The target is a sulfotransferase family protein, or possibly one domain of it, and the binder is a nanobody.

Target sequence: MLVFWTKKLVFLSVPKTGTTSIEEVLSPHADMVISHPPELKHAPLYRYNRFFRPMFERACKTDDMETMAVMREPVSWLASWYRYRRRDDLHGLPNSTADVTFEDFVQEYMKGEQKASFANVGSQARFLEPRKNGLKVDHLFRYEDQPKLLNFLETRLDLKIDLPRRNSSPDMPLSLSPDTRTKLLRKCADEFELYESLT

Starting nanobody: QVQLQESGGGLVQPGGSLRLSCAASGSISSINLMGWYRQAPGKQRELVAAIFRGGKAYYADSVKGRFTISRDNAKNTVYLQMNSLKPEDTAVYYCTAKVRGQDDDYWGQGTQVTVSS

Folding the sequences together gives this model.
Amino acid sequence: MLVFWTKKLVFLSVPKTGTTSIEEVLSPHADMVISHPPELKHAPLYRYNRFFRPMFERACKTDDMETMAVMREPVSWLASWYRYRRRDDLHGLPNSTADVTFEDFVQEYMKGEQKASFANVGSQARFLEPRKNGLKVDHLFRYEDQPKLLNFLETRLDLKIDLPRRNSSPDMPLSLSPDTRTKLLRKCADEFELYESLT
Amino acid sequence: QVQLQESGGGLVQPGGSLRLSCAASGSISSINLMGWYRQAPGKQRELVAAIFRGGKAYYADSVKGRFTISRDNAKNTVYLQMNSLKPEDTAVYYCTAKVRGQDDDYWGQGTQVTVSS
Repeated sequence: MLVFWTKKLVFLSVPKTGTTSIEEVLSPHADMVISHPPELKHAPLYRYNRFFRPMFERACKTDDMETMAVMREPVSWLASWYRYRRRDDLHGLPNSTADVTFEDFVQEYMKGEQKASFANVGSQARFLEPRKNGLKVDHLFRYEDQPKLLNFLETRLDLKIDLPRRNSSPDMPLSLSPDTRTKLLRKCADEFELYESLT
Repeated sequence: QVQLQESGGGLVQPGGSLRLSCAASGSISSINLMGWYRQAPGKQRELVAAIFRGGKAYYADSVKGRFTISRDNAKNTVYLQMNSLKPEDTAVYYCTAKVRGQDDDYWGQGTQVTVSS
């Protein structure tokens, strides 16, 4: 979580949406940076609304803080988790995806509470859910719309932002069978709806 | 509780057209996804088309260009226009709805579509 107090902006860090690159560039300019523990670094909107927003209002007399977040296309977001969990330091551990296909990972992810730990990666829709009587996120961006995201940040923060470019070789393509894709659309309909609502 | 009622099924010749309708009733304030599945005898149920409240539509590859899904949010009704029908489209067609924030899907009882000469 990054807090830009003088600019009245809170950046909620959804995992696997370019959070690390954004944090590296923006952190020197933030008035508050929460880097630990993970539960606060990646505080969901409902946790911000429950604990941080009341603290700012009651202790700091500030009720005009706006929230922002970045979300990724749902299949691409799952692919990012899948690739991340294939790293060598997880090999042989329960969180590793090294021994499963992307298809198997997504099928396991859709099992809900019965899913294995390697597929227990959370949800962007739940991260961004305001809960009962909670405020919605004020500014939500597609990761895939970098010009719109950067223009907002540069304008709001009065900064020039140059995100680190990953000089990536093309990753091995990840695909889902038609059946898995249609099941995912149904099981994660709220997340697809939220993503498609961003223009 | 959401209840779904399909209509518009029937017998049609190959190359013909049908229009299916599905009206939702009950606690309908937050239906975010509506769609159609079909099941032929001895086969598993498969997605035909789905549409979000915002109008984004998804189609099975086998029906792209022949079928069009549309939605009337004021009436909580989904439509499936089926053109250029083939014998392979013969199935029971089920309407589905998903309510925002709920894990469970709602299903209609199905309507028979038969494509035969």

The site is a largely helical stretch of the target from Thr182 to Ser197, together with Glu129 in a loop. It mixes nonpolar Leu185, Ala189 and Phe192 with basic Arg186 and Lys187 and acidic Asp190, Glu193 and Glu196. Numbering is sequential along each chain, not by an antibody scheme. All structures, and all judgments of whether a swap helps, hurts or leaves binding unchanged, are computed rather than measured. Each variant is compared with the parent, the best design so far.

Leu33Met, in CDR1, is predicted to bind far more weakly. The parent's leucine rests on the target's Ala189, while the variant has no reliable pose. A longer, more flexible chain may fit this small nonpolar spot less well.

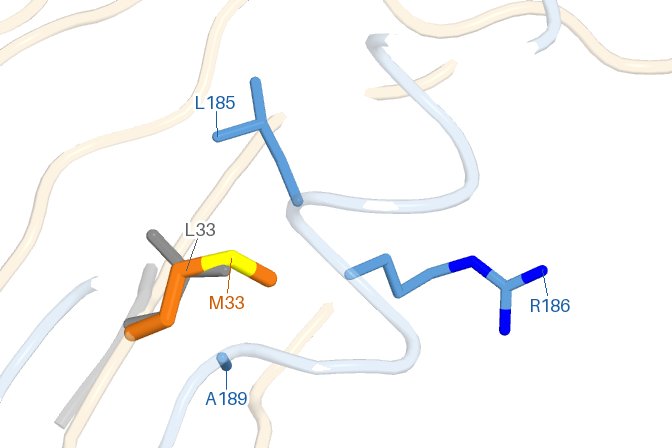
Leu33Met near the target's Leu185, Arg186 and Ala189, with the old side chain gray, the new one orange and target residues blue. Throughout, dashed lines are the polar contacts of just the one model drawn; only those that persist from model to model count as bonds in the text.

Tyr58Phe, in CDR2, is inferior by the score. Tyrosine lies against the target's Leu185, and without its hydroxyl the placement becomes uncertain. That nonpolar contact does not explain why the hydroxyl should matter.

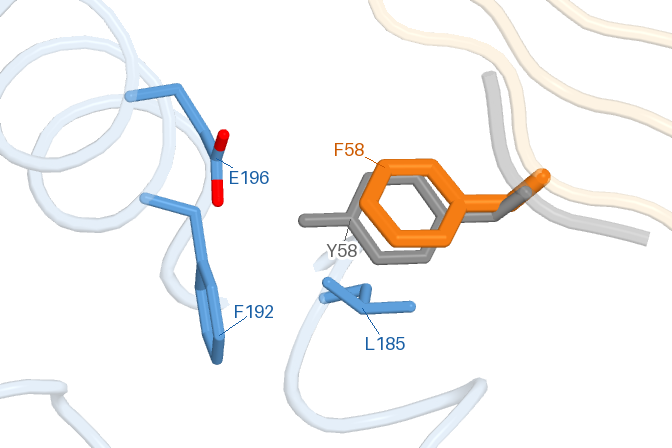
Tyr58Phe with the target's Leu185, Phe192 and Glu196.

With Lys98Tyr, in CDR3, predicted binding is much weaker. The lysine touches the target's Ala189, whereas the variant cannot be placed with confidence. A rigid ring may not fit where a slender chain does.

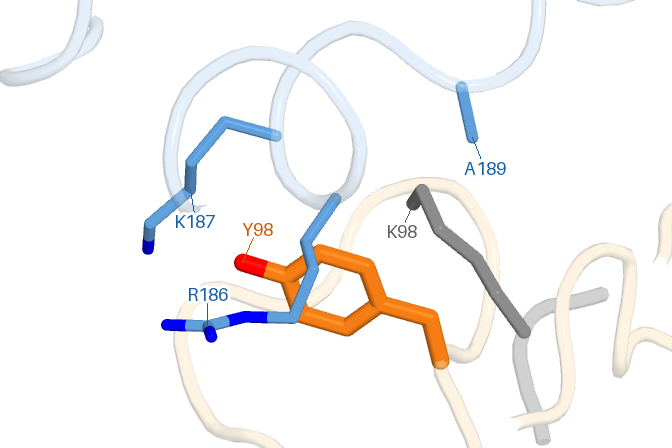
Lys98Tyr beside the target's Arg186, Lys187 and Ala189.

Lys56Arg/Gly101His is far inferior by the score. In the parent, Lys56 of CDR2 leans on the target's Glu196, and the backbone of Gly101 in CDR3 hydrogen-bonds to the target's Asp190. No dependable pose emerges, and either swap could be responsible.

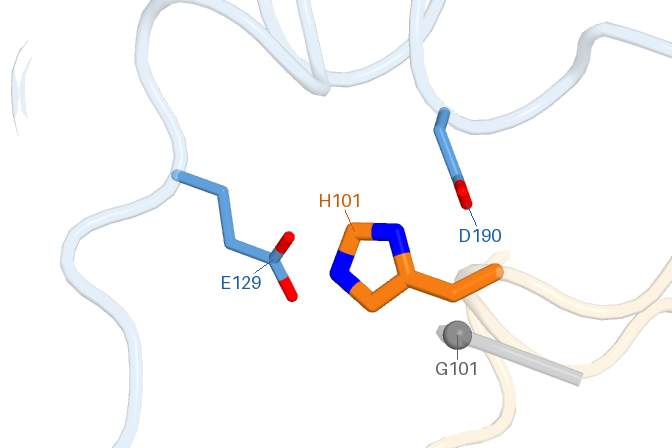
Gly101His with the target's Glu129 and Asp190.

Arg100Glu, in CDR3, is predicted to bind much more weakly. Arginine contacts the target's Asp190 and forms a salt bridge with its Glu193. Glutamate would bring negative charge toward both acids, a plausible reason the pose becomes unreliable.

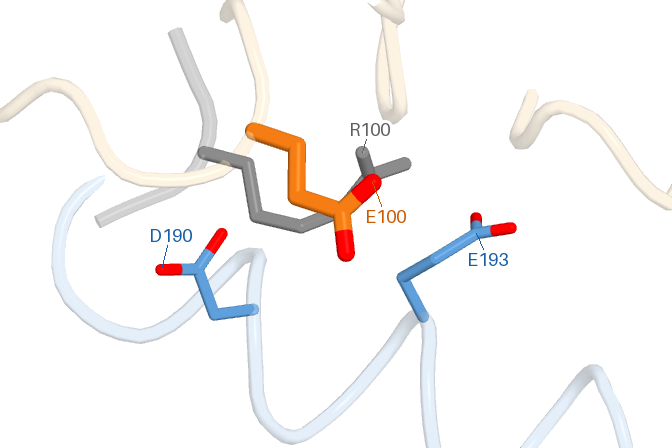
Arg100Glu near the target's Asp190 and Glu193.

Phe52Trp, in CDR2, scores as far inferior. Phenylalanine sits among the target's Leu185, Ala189, Phe192 and Glu193. The variant's position is unresolved, perhaps because the larger ring system crowds this patch.

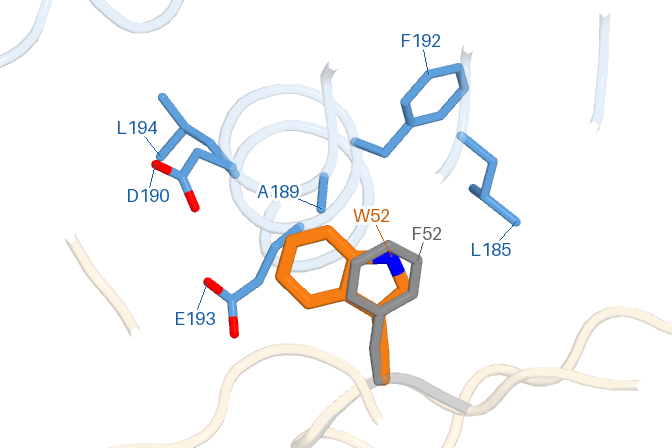
Phe52Trp laid onto the parent's pose, with the target's Leu185, Ala189, Asp190, Phe192, Glu193 and Leu194.

For Phe52Asp/Arg100Tyr, binding is predicted to be far weaker, with no trustworthy pose. One swap would put an acid against the mostly nonpolar patch, and the other removes the charge that pairs with the target's Glu193. Their effects cannot be separated.

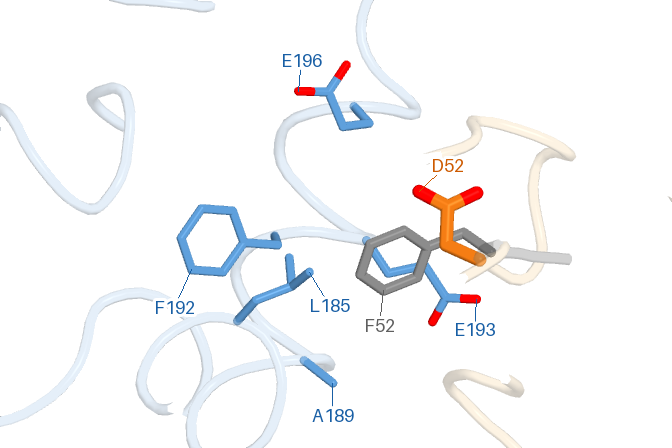
Phe52Asp laid onto the parent's pose, with the target's Leu185, Ala189, Phe192, Glu193 and Glu196.

Asn32Tyr, in CDR1, is greatly inferior by the score. The small amide hydrogen-bonds to the target's Asp190 and Glu193. A bulky tyrosine probably cannot reproduce that geometry, and the variant finds no convincing placement.

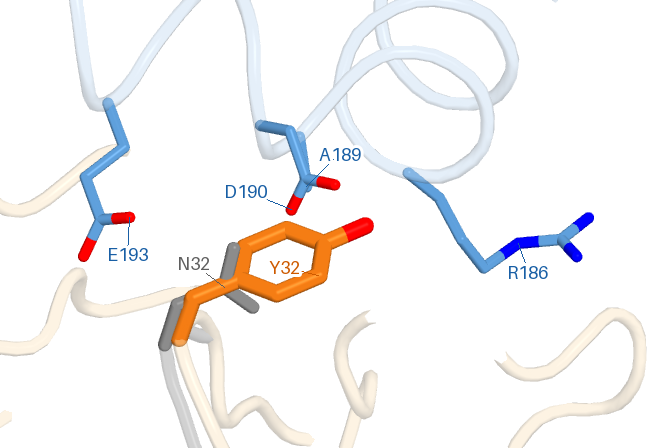
Asn32Tyr laid onto the parent's pose, with the target's Arg186, Ala189, Asp190 and Glu193.

Phe52Tyr is predicted to bind far more weakly. The swap adds only a hydroxyl to the ring beside the target's Leu185 and Phe192, yet the pose is left in doubt. The patch may tolerate neither added size nor polarity.

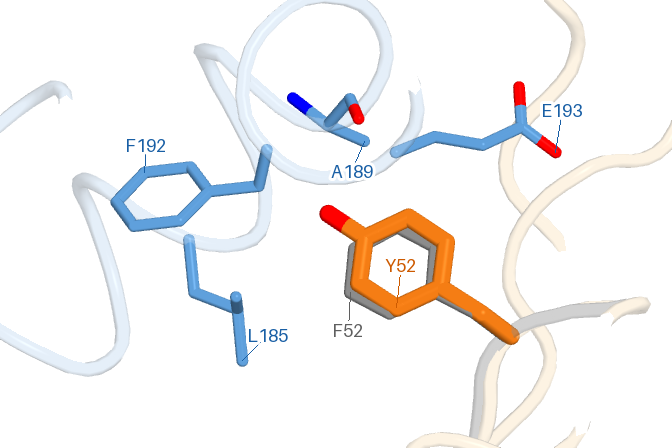
Phe52Tyr laid onto the parent's pose, with the target's Leu185, Ala189, Phe192 and Glu193.

Phe52Leu is predicted to bind far more tightly and becomes the parent. Leucine keeps the target's Phe192 and Glu193, gives up its Leu185 and Ala189, and reaches its Glu196. The backbones of the binder's Arg53 and Gly54 now hydrogen-bond to Glu193, which loses its salt bridge to the binder's Arg100. The binder's Leu33 also meets the target's Arg186. A smaller but still nonpolar side chain seems to let CDR2 settle against the helix, consistent with the results for tryptophan and tyrosine.

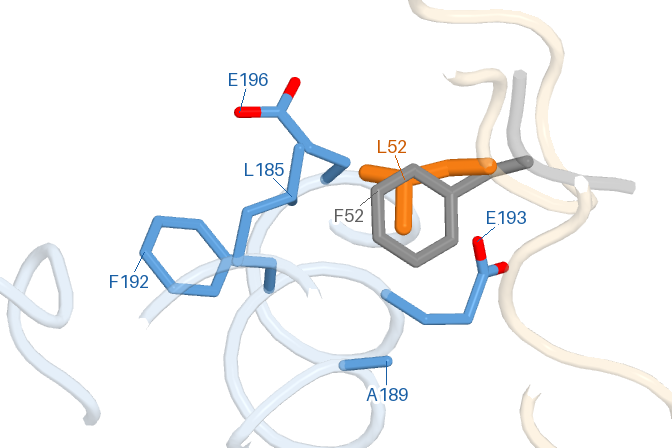
Phe52Leu among the target's Leu185, Ala189, Phe192, Glu193 and Glu196.

Asp105Glu, in CDR3, is about level by the score and is not kept. Either acid forms salt bridges with the target's Arg186 and Lys187, although the binder's Trp107 loses contact with Arg186 in the variant. The extra length appears to add little.

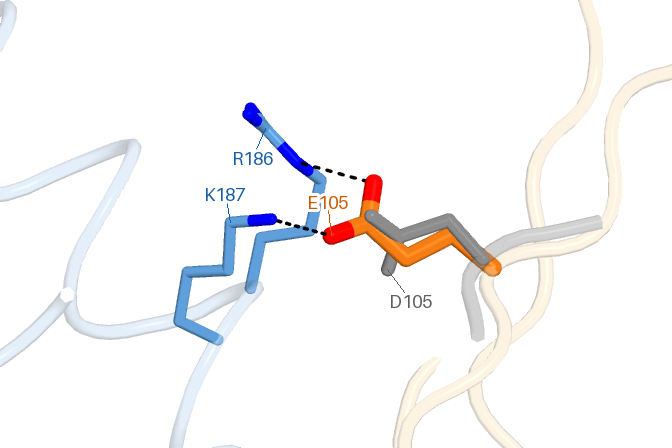
Asp105Glu with the target's Arg186 and Lys187.

Gly54Ala/Asp105Glu is far superior by the score, and both swaps pass into the new parent. In CDR2, Ala54 retains the backbone bond to the target's Glu193 and adds packing against its Glu196 and Ser197. Glu105 pairs with the target's Arg186 but not its Lys187, and the binder's Trp107 again leaves Arg186. Since Asp105Glu alone is neutral, the gain probably comes from alanine's methyl group filling space that glycine leaves empty.

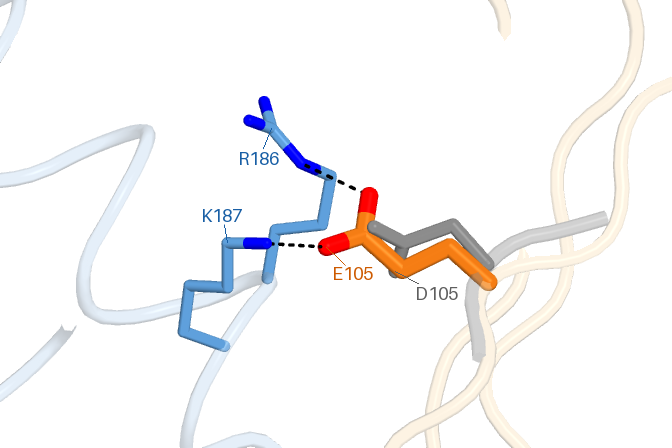
Asp105Glu with the target's Arg186 and Lys187.

Gly101Pro/Asp103Leu, both in CDR3, is predicted to bind much more weakly. Proline has no backbone NH to donate, and position 101 loses its bond to the target's Asp190. Leu103 touches that acid, where Asp103 had no lasting contact. Elsewhere, the binder's Lys98 trades packing on the target's Ala189 for a hydrogen bond to its Arg186 backbone, and CDR2 loses packing on the target's Glu193 and Ser197. The missing bond may matter, but neither swap is tested alone.

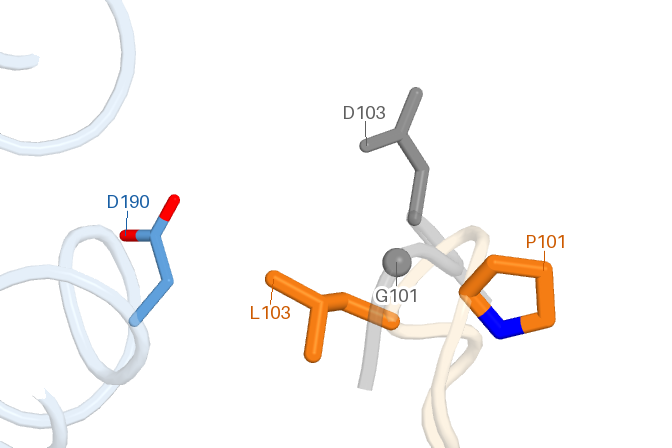
Asp103Leu and Gly101Pro near the target's Asp190, with the parent laid onto the new pose.

Leu33Glu/Asp103Glu is far inferior by the score and yields no credible pose. Leu33 now covers the target's Leu185, Arg186 and Ala189, while Asp103 has no persistent partner. Burying a charge at position 33 is a likely cost, though the pairing leaves this unproven.

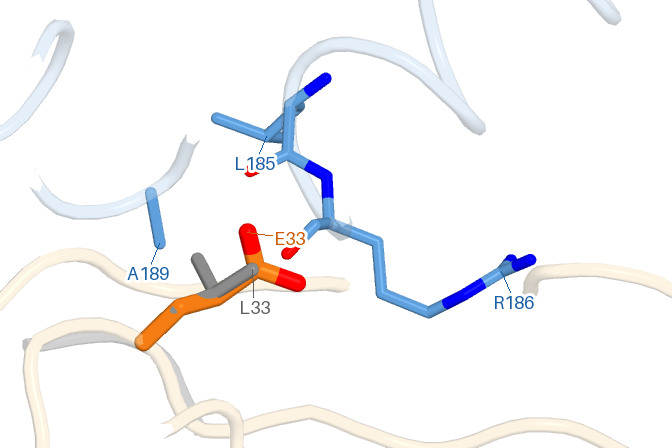
Leu33Glu laid onto the parent's pose, with the target's Leu185, Arg186 and Ala189.

Much weaker binding is predicted for Arg53Lys/Lys98Glu. In the parent, Arg53 holds the target's Glu193 through packing and a backbone bond, and Lys98 rests on the target's Ala189. The variant cannot be positioned reliably. Charge reversal near the target's Asp190 could be the cause, but the lysine swap may contribute.

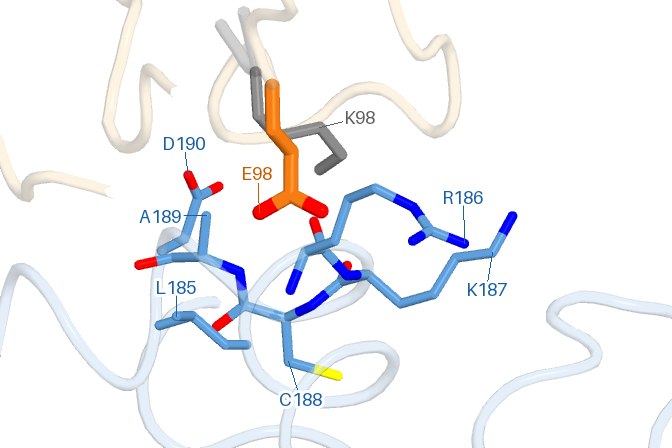
Lys98Glu laid onto the parent's pose, with the target's Leu185 through Asp190.

Arg53Tyr/Val99Lys is inferior by the score. Tyr53 preserves the backbone bond to the target's Glu193 but not the packing. In CDR3, Val99 only grazes the target's Asp190, and Lys99 finds no regular partner. The binder's Lys98 again shifts from the target's Ala189 to its Arg186 backbone, Ala54 leaves the target's Ser197, and Lys56 loses a salt bridge with the target's Glu196. Together the swaps appear to loosen CDR2.

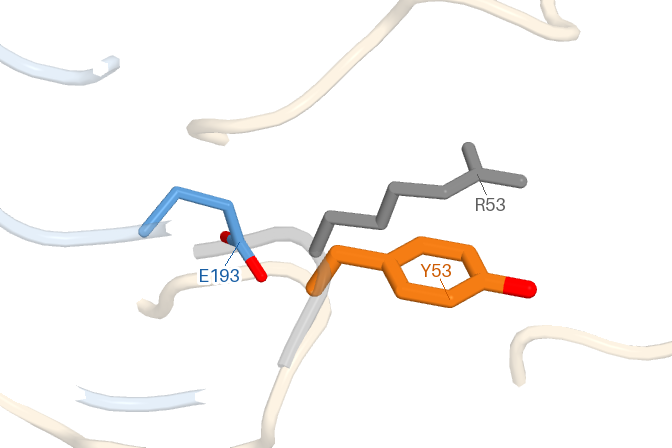
Arg53Tyr beside the target's Glu193.

Lys56Asn is predicted to bind more weakly. Asparagine still touches the target's Glu196, but a neutral hydrogen bond replaces the salt bridge. The binder's Leu52 gains the target's Leu185, while Ala54 loses the target's Ser197. A charged partner seems to suit Glu196 better.

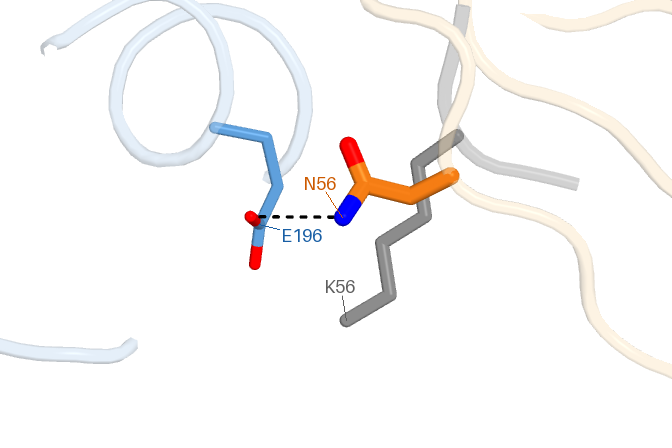
Lys56Asn beside the target's Glu196.

The best design is Phe52Leu/Gly54Ala/Asp105Glu. It is far superior to the start by the score, and its interface is modelled with confidence.

Final nanobody: QVQLQESGGGLVQPGGSLRLSCAASGSISSINLMGWYRQAPGKQRELVAAILRAGKAYYADSVKGRFTISRDNAKNTVYLQMNSLKPEDTAVYYCTAKVRGQDDEYWGQGTQVTVSS

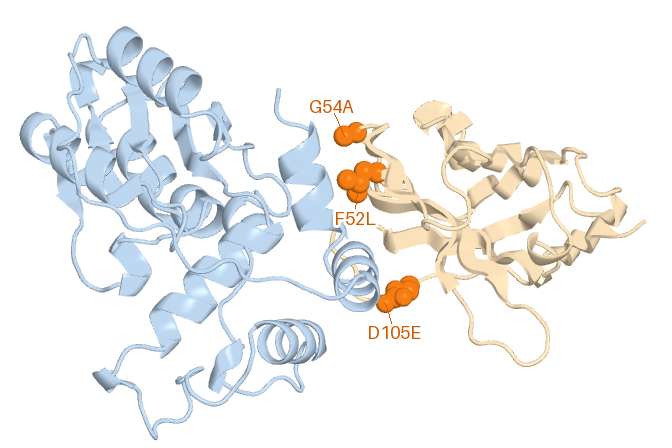
The whole final complex, with the target pale blue, the binder pale orange and the side chains that differ from the start as orange spheres.

Against this target, the predictions favor compact nonpolar side chains along the helix. In the binder, that means Leu52 against the target's Phe192, Ala54 against its Glu196 and Ser197, and Leu33 over its Leu185, Arg186 and Ala189. Tyr58, Lys98 and framework Leu47 complete the packing on the target's Leu185, Ala189 and Thr182, respectively.

The favored design also gives the target's charges specific partners. The target's Asp190 takes hydrogen bonds from the binder's Asn32 and Gly101 backbone, and its Glu193 from the backbone at binder positions 53 and 54. The binder's Lys56 and Arg100 pair with the target's Glu196 and Glu129, respectively. The target's Arg186 meets framework Tyr37 and an acid at binder position 105, where aspartate and glutamate appear comparable.

In the binder, the predictions argue against aromatic rings at 52, tyrosine at 32 or 98, methionine at 33, phenylalanine at 58, asparagine at 56 and charge reversal at 100. Replacing Arg53 or Gly101, or placing an acid at 33, 52 or 98, also looks unfavorable, though that evidence comes only from paired swaps.